Mutating a minibinder against a gammaproteobacterial cytochrome c domain-containing protein

Target sequence: MASANAAPGPLQEAINHGKHMFIHDTFGGDGATCETCHRAAGMGPTIVHGHRFPSLANAAAIFPRYNPRAHKVITLEDQIRGCIARGLKGKPPAPGSMAMSSMVAYLTSLSQGKPIDMGGKPK

Starting binder sequence: NIKIFTRKIAAFNGGEMMSKKELKKQVKKFKKNVKAEYSKKEQKEAEKDMKEKIKEYKKAAKQ

Here is the predicted structure of the unmutated complex.
Amino acid sequence: MASANAAPGPLQEAINHGKHMFIHDTFGGDGATCETCHRAAGMGPTIVHGHRFPSLANAAAIFPRYNPRAHKVITLEDQIRGCIARGLKGKPPAPGSMAMSSMVAYLTSLSQGKPIDMGGKPK
Amino acid sequence: NIKIFTRKIAAFNGGEMMSKKELKKQVKKFKKNVKAEYSKKEQKEAEKDMKEKIKEYKKAAKQ
Repeated sequence: MASANAAPGPLQEAINHGKHMFIHDTFGGDGATCETCHRAAGMGPTIVHGHRFPSLANAAAIFPRYNPRAHKVITLEDQIRGCIARGLKGKPPAPGSMAMSSMVAYLTSLSQGKPIDMGGKPK
Repeated sequence: NIKIFTRKIAAFNGGEMMSKKELKKQVKKFKKNVKAEYSKKEQKEAEKDMKEKIKEYKKAAKQ
């Protein structure tokens, strides 16, 4: 699939697709997208109508994280699915799907150069 | 050709697997972070489940 300019590899294609979904996809929900709250393509933090939304720049660096409500360690993929379902009132992509992998790839790209801090806090 | 293992663990830079030494250091960090935030019961639960996730990760990496 040499669909992009200099024929970026499958990882870069997934990152590009994930960015597009982050900005534009409502996942069949209430009309919001991920960027509605996490502005600047997730590189915040941002303030939207007086509410502060944390930066996602370290999101991939702090997973896997413990979720006491689920009684287990969750992955970044699990967190994305939860935010889409609850935050956007949308239908998250299936686990392991190309759409889900693309969202993970995008958020991971935002964390390049950040120190890995498993189980840490969002900024 | 995507590196399949990067899709299962999100804690990395550049999409490569963590070395065993670095993984050990990060598991210690995980334990510290959980101890600072959660009760002893929740700490034990989190540590138990993280061990299971690490086993799965190592299995996938051997292939």

The structures and the effect of each mutation were inferred from computer predictions rather than measured.

Trial 1. F30L, in the binder's second helix, was expected to reduce affinity sharply. The phenylalanine had rested against target R65, V73, M118 and G119, whereas the leucine variant could not be placed reliably. Leucine is hydrophobic too, but probably lacked the broad, flat surface needed to span those residues.

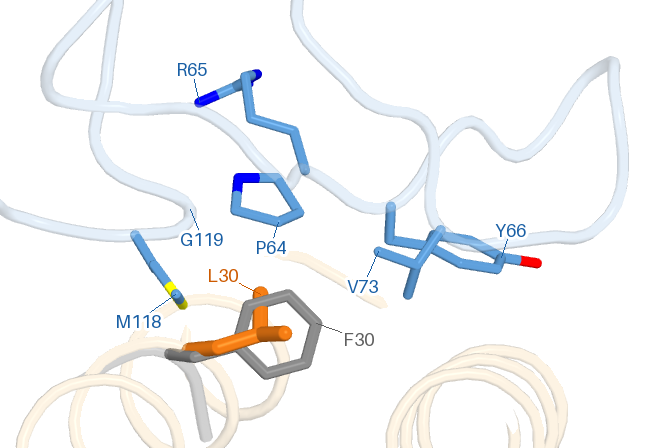
F30L near target R65, V73, M118 and G119, with the old side chain gray, the new one orange and target residues blue. Here and below, any dashes link polar atoms that lie close in one sampled model; the discussion ignores those that don't recur across predictions.

Trial 2. Q26K with D49V made predicted binding much weaker. Binder Q26 had hydrogen-bonded to the backbone of target I116 and M118, and binder D49, in helix 3, to that of target V73. No dependable complex emerged. Valine's side chain cannot hydrogen-bond and lysine's can only donate, so either substitution could have been responsible.

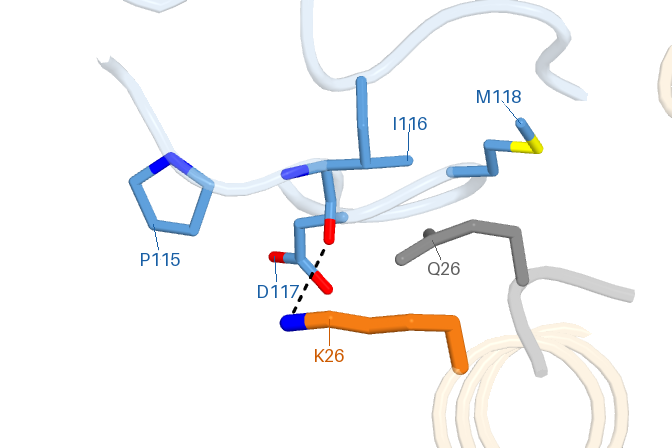
Q26K beside target I116, D117 and M118.

Trial 3. A11K and F30I together were strongly disfavored by the calculation, leaving the binding mode uncertain. Binder A11, in helix 1, had only grazed target I116. Losing the well-packed ring at position 30 seemed the likelier cause, although the lysine was not tested separately.

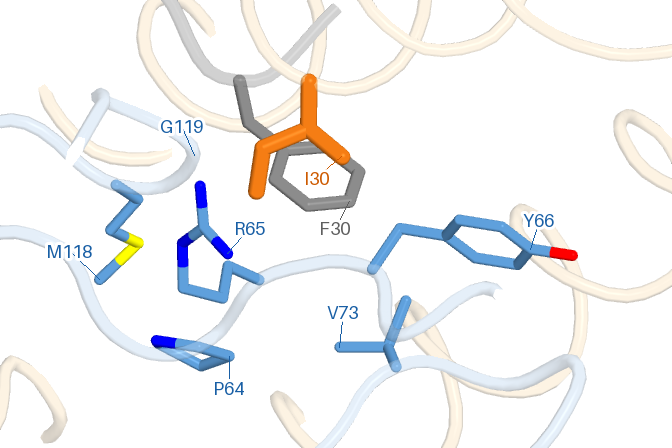
F30I among target R65, V73, M118 and G119.

Trial 4. R7M left predicted binding essentially unchanged, and the starting design remained the parent. Neither arginine nor methionine made a consistent target contact from this helix 1 position, so the charge apparently mattered little in this arrangement.

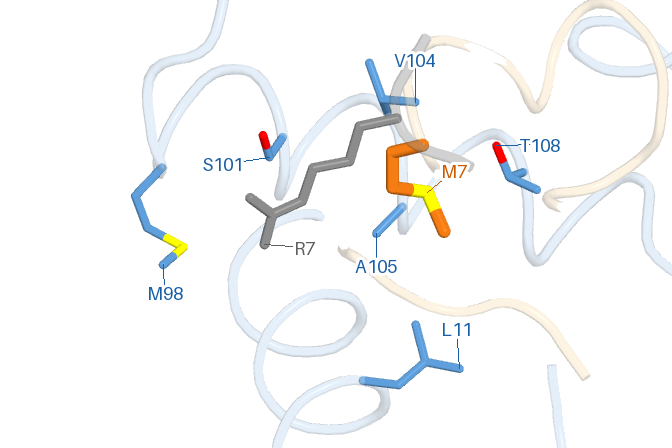
R7M with target S101, V104, A105 and T108.

Trial 5. F12N plus K29Q had no appreciable effect on predicted affinity and was not kept. Binder position 12 lost its faint contact with target I116. In helix 2, binder K29 had hydrogen-bonded to that residue's backbone, while glutamine bonded to target D117 instead. The binder shifted, and the gains and losses may have canceled.

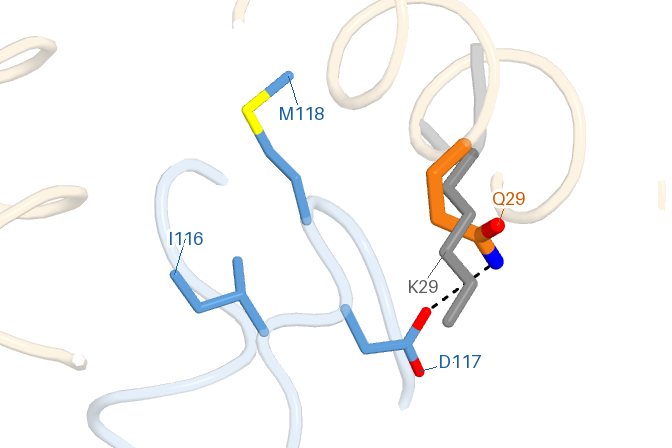
K29Q beside target I116, D117 and M118.

Trial 6. The calculation disfavored Y38M, in the binder loop between helices 2 and 3. Methionine still lay against target Y66 and P68, but the binder moved and its K53 lost a hydrogen bond to the target V73 backbone. A rigid ring may brace against tyrosine and proline better than a flexible chain does.

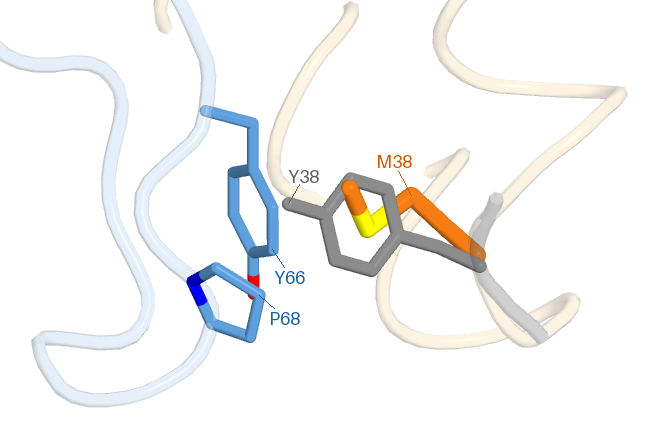
Y38M next to target Y66 and P68.

Trial 7. K8N with E37Q was expected to enhance affinity, and this design became the parent. Binder E37, in helix 2, had only packed against target K121. Glutamine retained that contact and added hydrogen bonds to target R65 and the G119 backbone, plausibly because an amide can both donate and accept. Binder position 8 went from no regular contact to brushing target F63, L76 and V104. The binder also shifted, bringing its I4 onto target E77 and its F5 onto target P64 and T75. Either mutation, or both, could have supplied the gain.

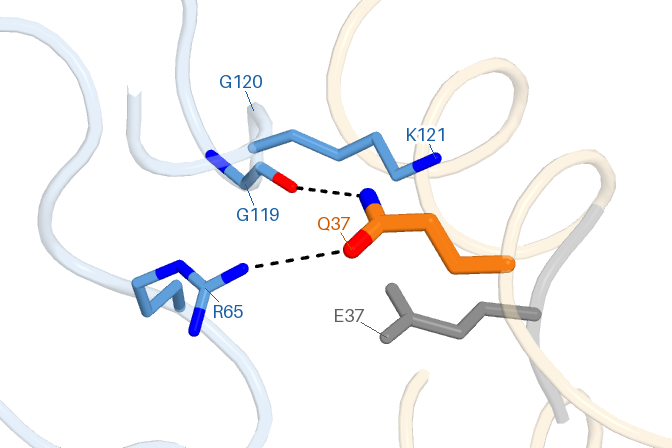
E37Q near target R65, G119 and K121.

Trial 8. Predicted binding was weaker with F30I and E45T. Isoleucine kept none of the phenylalanine's steady contacts. In helix 3, binder E45 had hydrogen-bonded to target Y66 and H71, while the shorter threonine only packed on Y66. Both sites thus lost interactions, and helix 1 slipped away from target P64, T75 and E77.

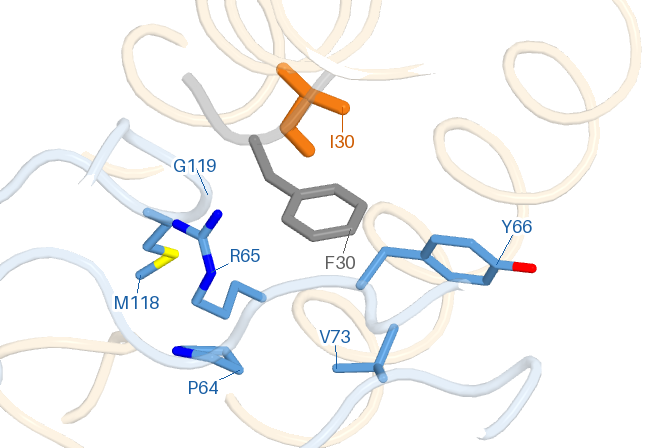
F30I with target R65, V73, M118 and G119.

Trial 9. F12N, this time alone, was favored by the calculation and carried forward. In the parent, the phenylalanine had packed against target A60, A61, T108 and I116. Asparagine kept the I116 contact and hydrogen-bonded to the target F63 backbone, while binder N8 settled against target F63, P64 and T75. The smaller polar residue probably let helix 1 seat better. Its neutral showing in trial 5 had come with K29Q and a differently positioned parent.

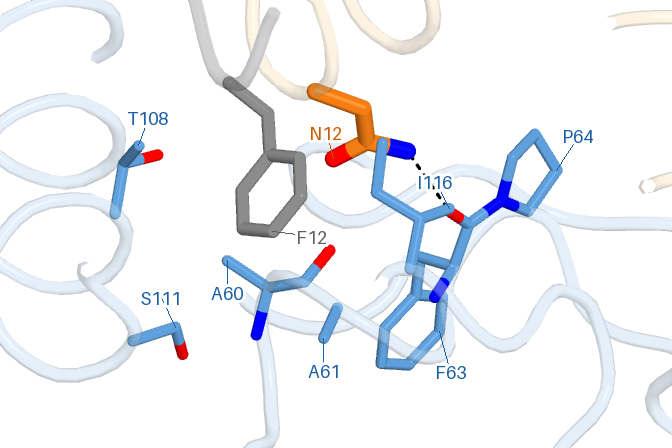
F12N near target A60, A61, F63, T108 and I116.

Trial 10. Combining Q26F and Y38T was expected to reduce affinity. Phenylalanine at binder position 26 still packed on target I116 and M118 but could not make glutamine's hydrogen bonds to their backbone. Threonine at binder position 38 still touched target Y66, but lost the tyrosine's bond to that residue's backbone and its contact with target P68. A new salt bridge between binder K29 and target D117 apparently did not compensate.

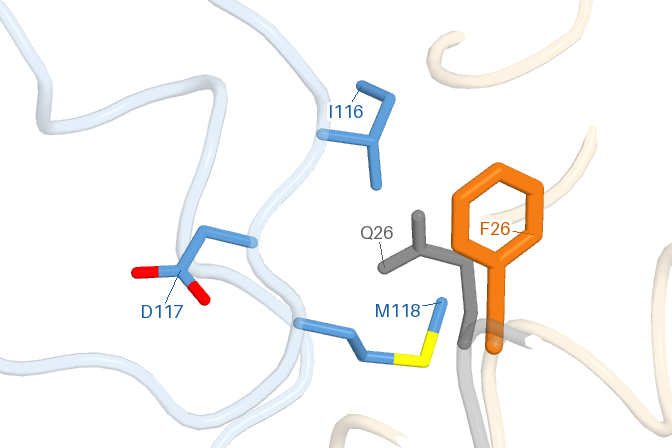
Q26F beside target I116, D117 and M118.

Trial 11. F5P together with R7L produced far weaker predicted binding. Binder F5 had packed on target P64, and binder R7 by now formed a salt bridge with target E77, unlike in trial 4. Neither replacement held a contact, and binder I4 and N8 lost packing too. Proline may also have distorted the start of helix 1.

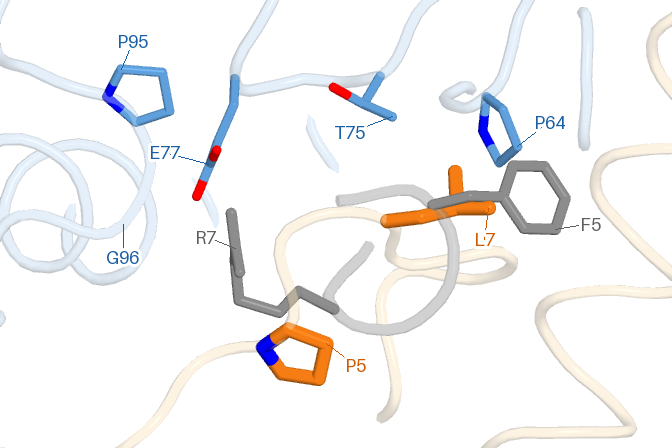
F5P and R7L with target P64, T75, E77 and P95.

Trial 12. The calculation strongly disfavored I9Y with F30V. Binder I9 had packed on target P64, whereas tyrosine met target I116 in a shifted complex. Of the phenylalanine's four target partners, valine reached only M118. This again suggested that smaller aliphatic residues underfill position 30, though the bulky tyrosine could also have displaced helix 1.

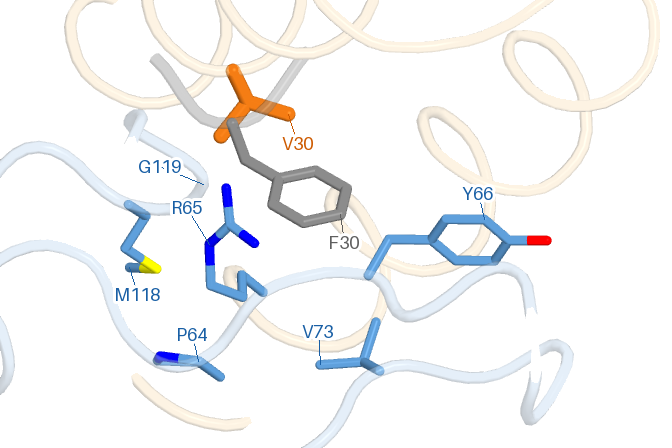
F30V among target R65, V73, M118 and G119.

Trial 13. N33D, in helix 2, was expected to reduce affinity greatly. The asparagine had hydrogen-bonded to target D117 and the M118 backbone while lying against target G119 and G120. Aspartate only skimmed M118 and G119. It has nearly the same shape, so the likely problems were the missing hydrogen-bond donor and a negative charge beside D117.

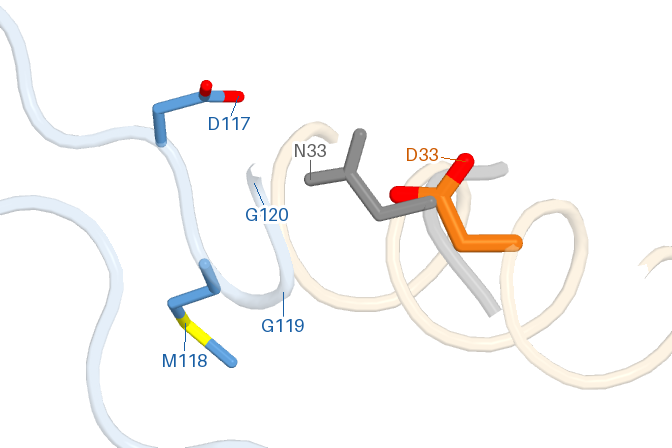
N33D beside target D117, M118, G119 and G120.

Trial 14. With N33Q and A46F, predicted binding was much weaker and the binder's placement was unreliable. Glutamine preserved the amide at position 33 but may have been too long for the same bonds to target D117 and M118. Binder A46, in helix 3, had sat against target Y66, where phenylalanine might have been crowded. The two effects could not be separated.

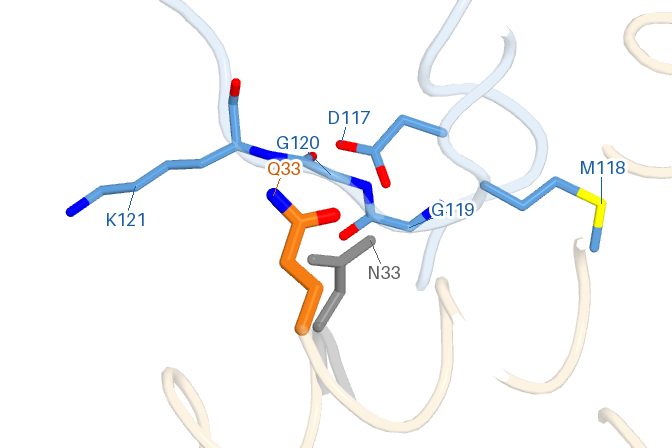
N33Q, with the variant overlaid on the parent's pose, near target D117, M118, G119 and G120.

Trial 15. F5N was disfavored by the calculation. Asparagine lost the ring's contact with target P64, and as the binder shifted, its I4 and R7 both let go of target E77. With no second mutation involved, this suggested that packing an aromatic ring against that proline helped anchor helix 1.

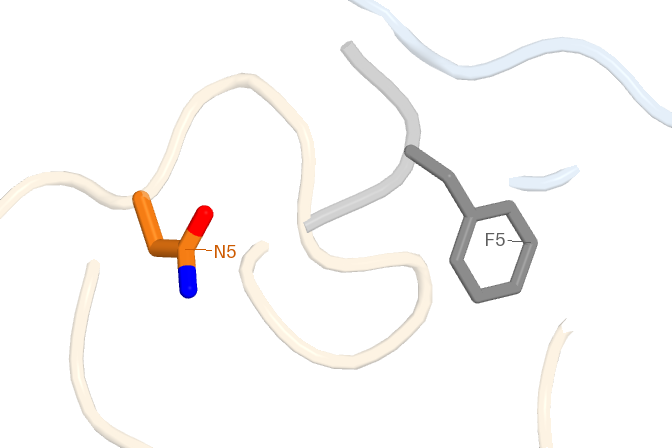
F5N, with the old binder overlaid on the new pose and no target residue close enough to draw.

Trial 16. Pairing N33S with Y38A was expected to cause a large drop in affinity, and the variant had no trustworthy bound structure. Serine was probably too short to reproduce the asparagine's bonds to target D117 and M118, while alanine removed the ring that had covered target Y66 and P68. Either loss could have mattered.

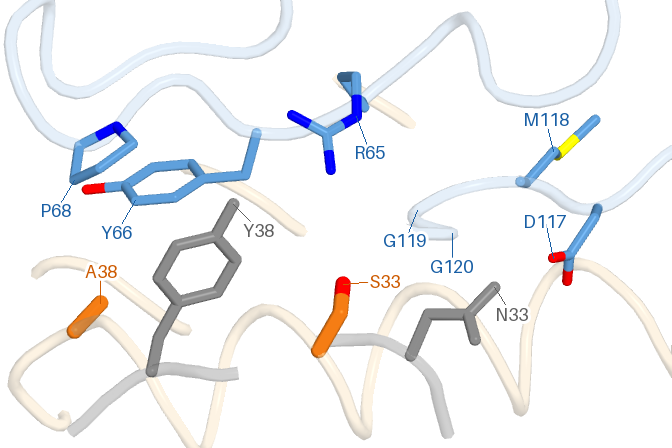
N33S and Y38A with target Y66, P68, D117 and M118.

Trial 17. A10D with E22Q gave stronger predicted binding, making this design the new parent. These binder positions, in helices 1 and 2 respectively, had no consistent target contact before or after. Binder K29 gained packing on target D117, but binder Q26 lost its hydrogen bonds to the backbone of target I116 and M118. The contacts did not explain the improvement.

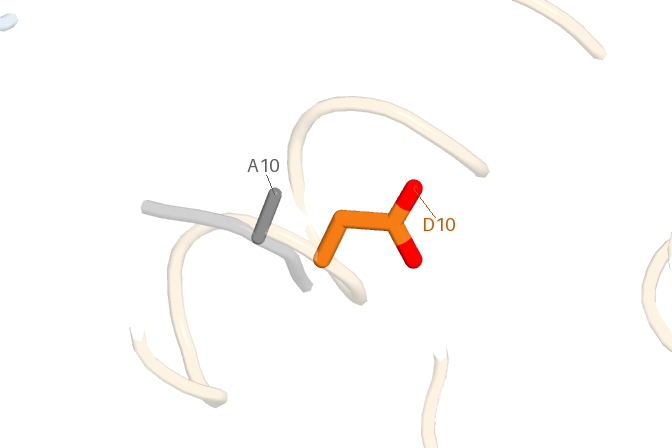
A10D, with no target residue close enough to draw.

Trial 18. F5E and K29L together were heavily disfavored by the calculation, so the parent was retained. Glutamate lost the phenylalanine's packing on target P64, and binder I4 came away from target T75, E77 and P95. Leucine still touched target D117 but lacked lysine's hydrogen bond to the target I116 backbone. Binder Q26 regained its two hydrogen bonds, which apparently was not enough.

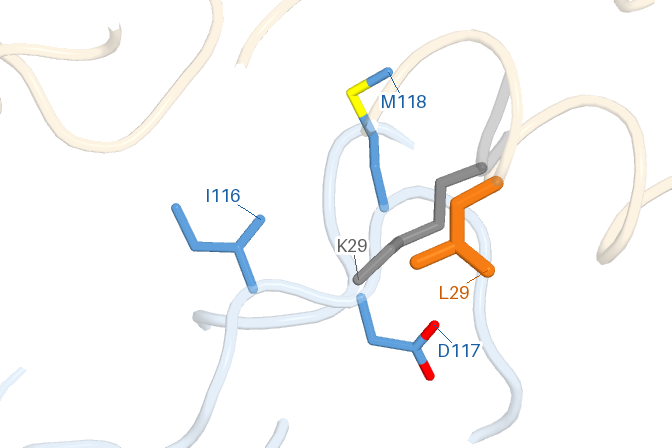
K29L beside target I116, D117 and M118.

The best design came from trial 17 and carried K8N, A10D, F12N, E22Q and E37Q. Its interface was modelled with confidence, and its predicted binding was much stronger than that of the starting binder.

Final binder sequence: NIKIFTRNIDANNGGEMMSKKQLKKQVKKFKKNVKAQYSKKEQKEAEKDMKEKIKEYKKAAKQ

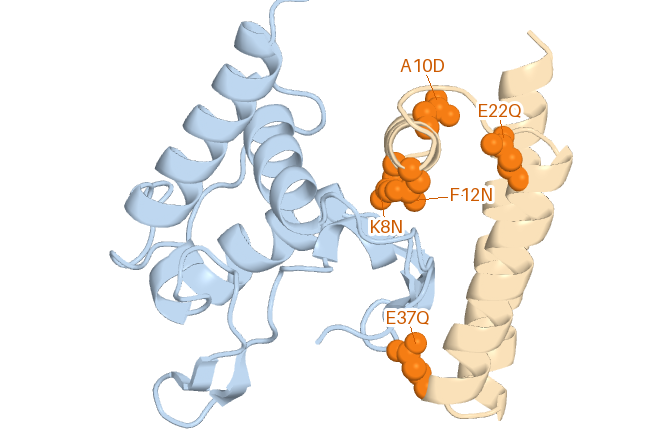
The final complex, with the target pale blue, the binder pale orange and side chains that differ from the start shown as orange spheres.

Against this target, the predictions favor binder aromatics at three sites: F30 across target R65, V73, M118 and G119, Y38 on target Y66 and P68, and F5 on target P64. They also favor neutral amides that reach the target's loop backbone, particularly binder N33 at target D117 and M118, and binder N12 at target F63. Binder Q37 and N8 fit that pattern, although they were introduced together.

Supporting contacts in the model come from binder I4 and R7 at target E77, binder K29 at target I116 and D117, binder E45 at target Y66 and H71, and binder D49 at target V73. Their individual contributions to the final interface were not isolated.

The calculations argue against replacing the three aromatics with smaller or more flexible side chains, and against an acid at binder position 33. With less certainty, they also discourage lengthening or shortening that asparagine, placing proline in helix 1, or adding bulk at binder positions 9 and 46.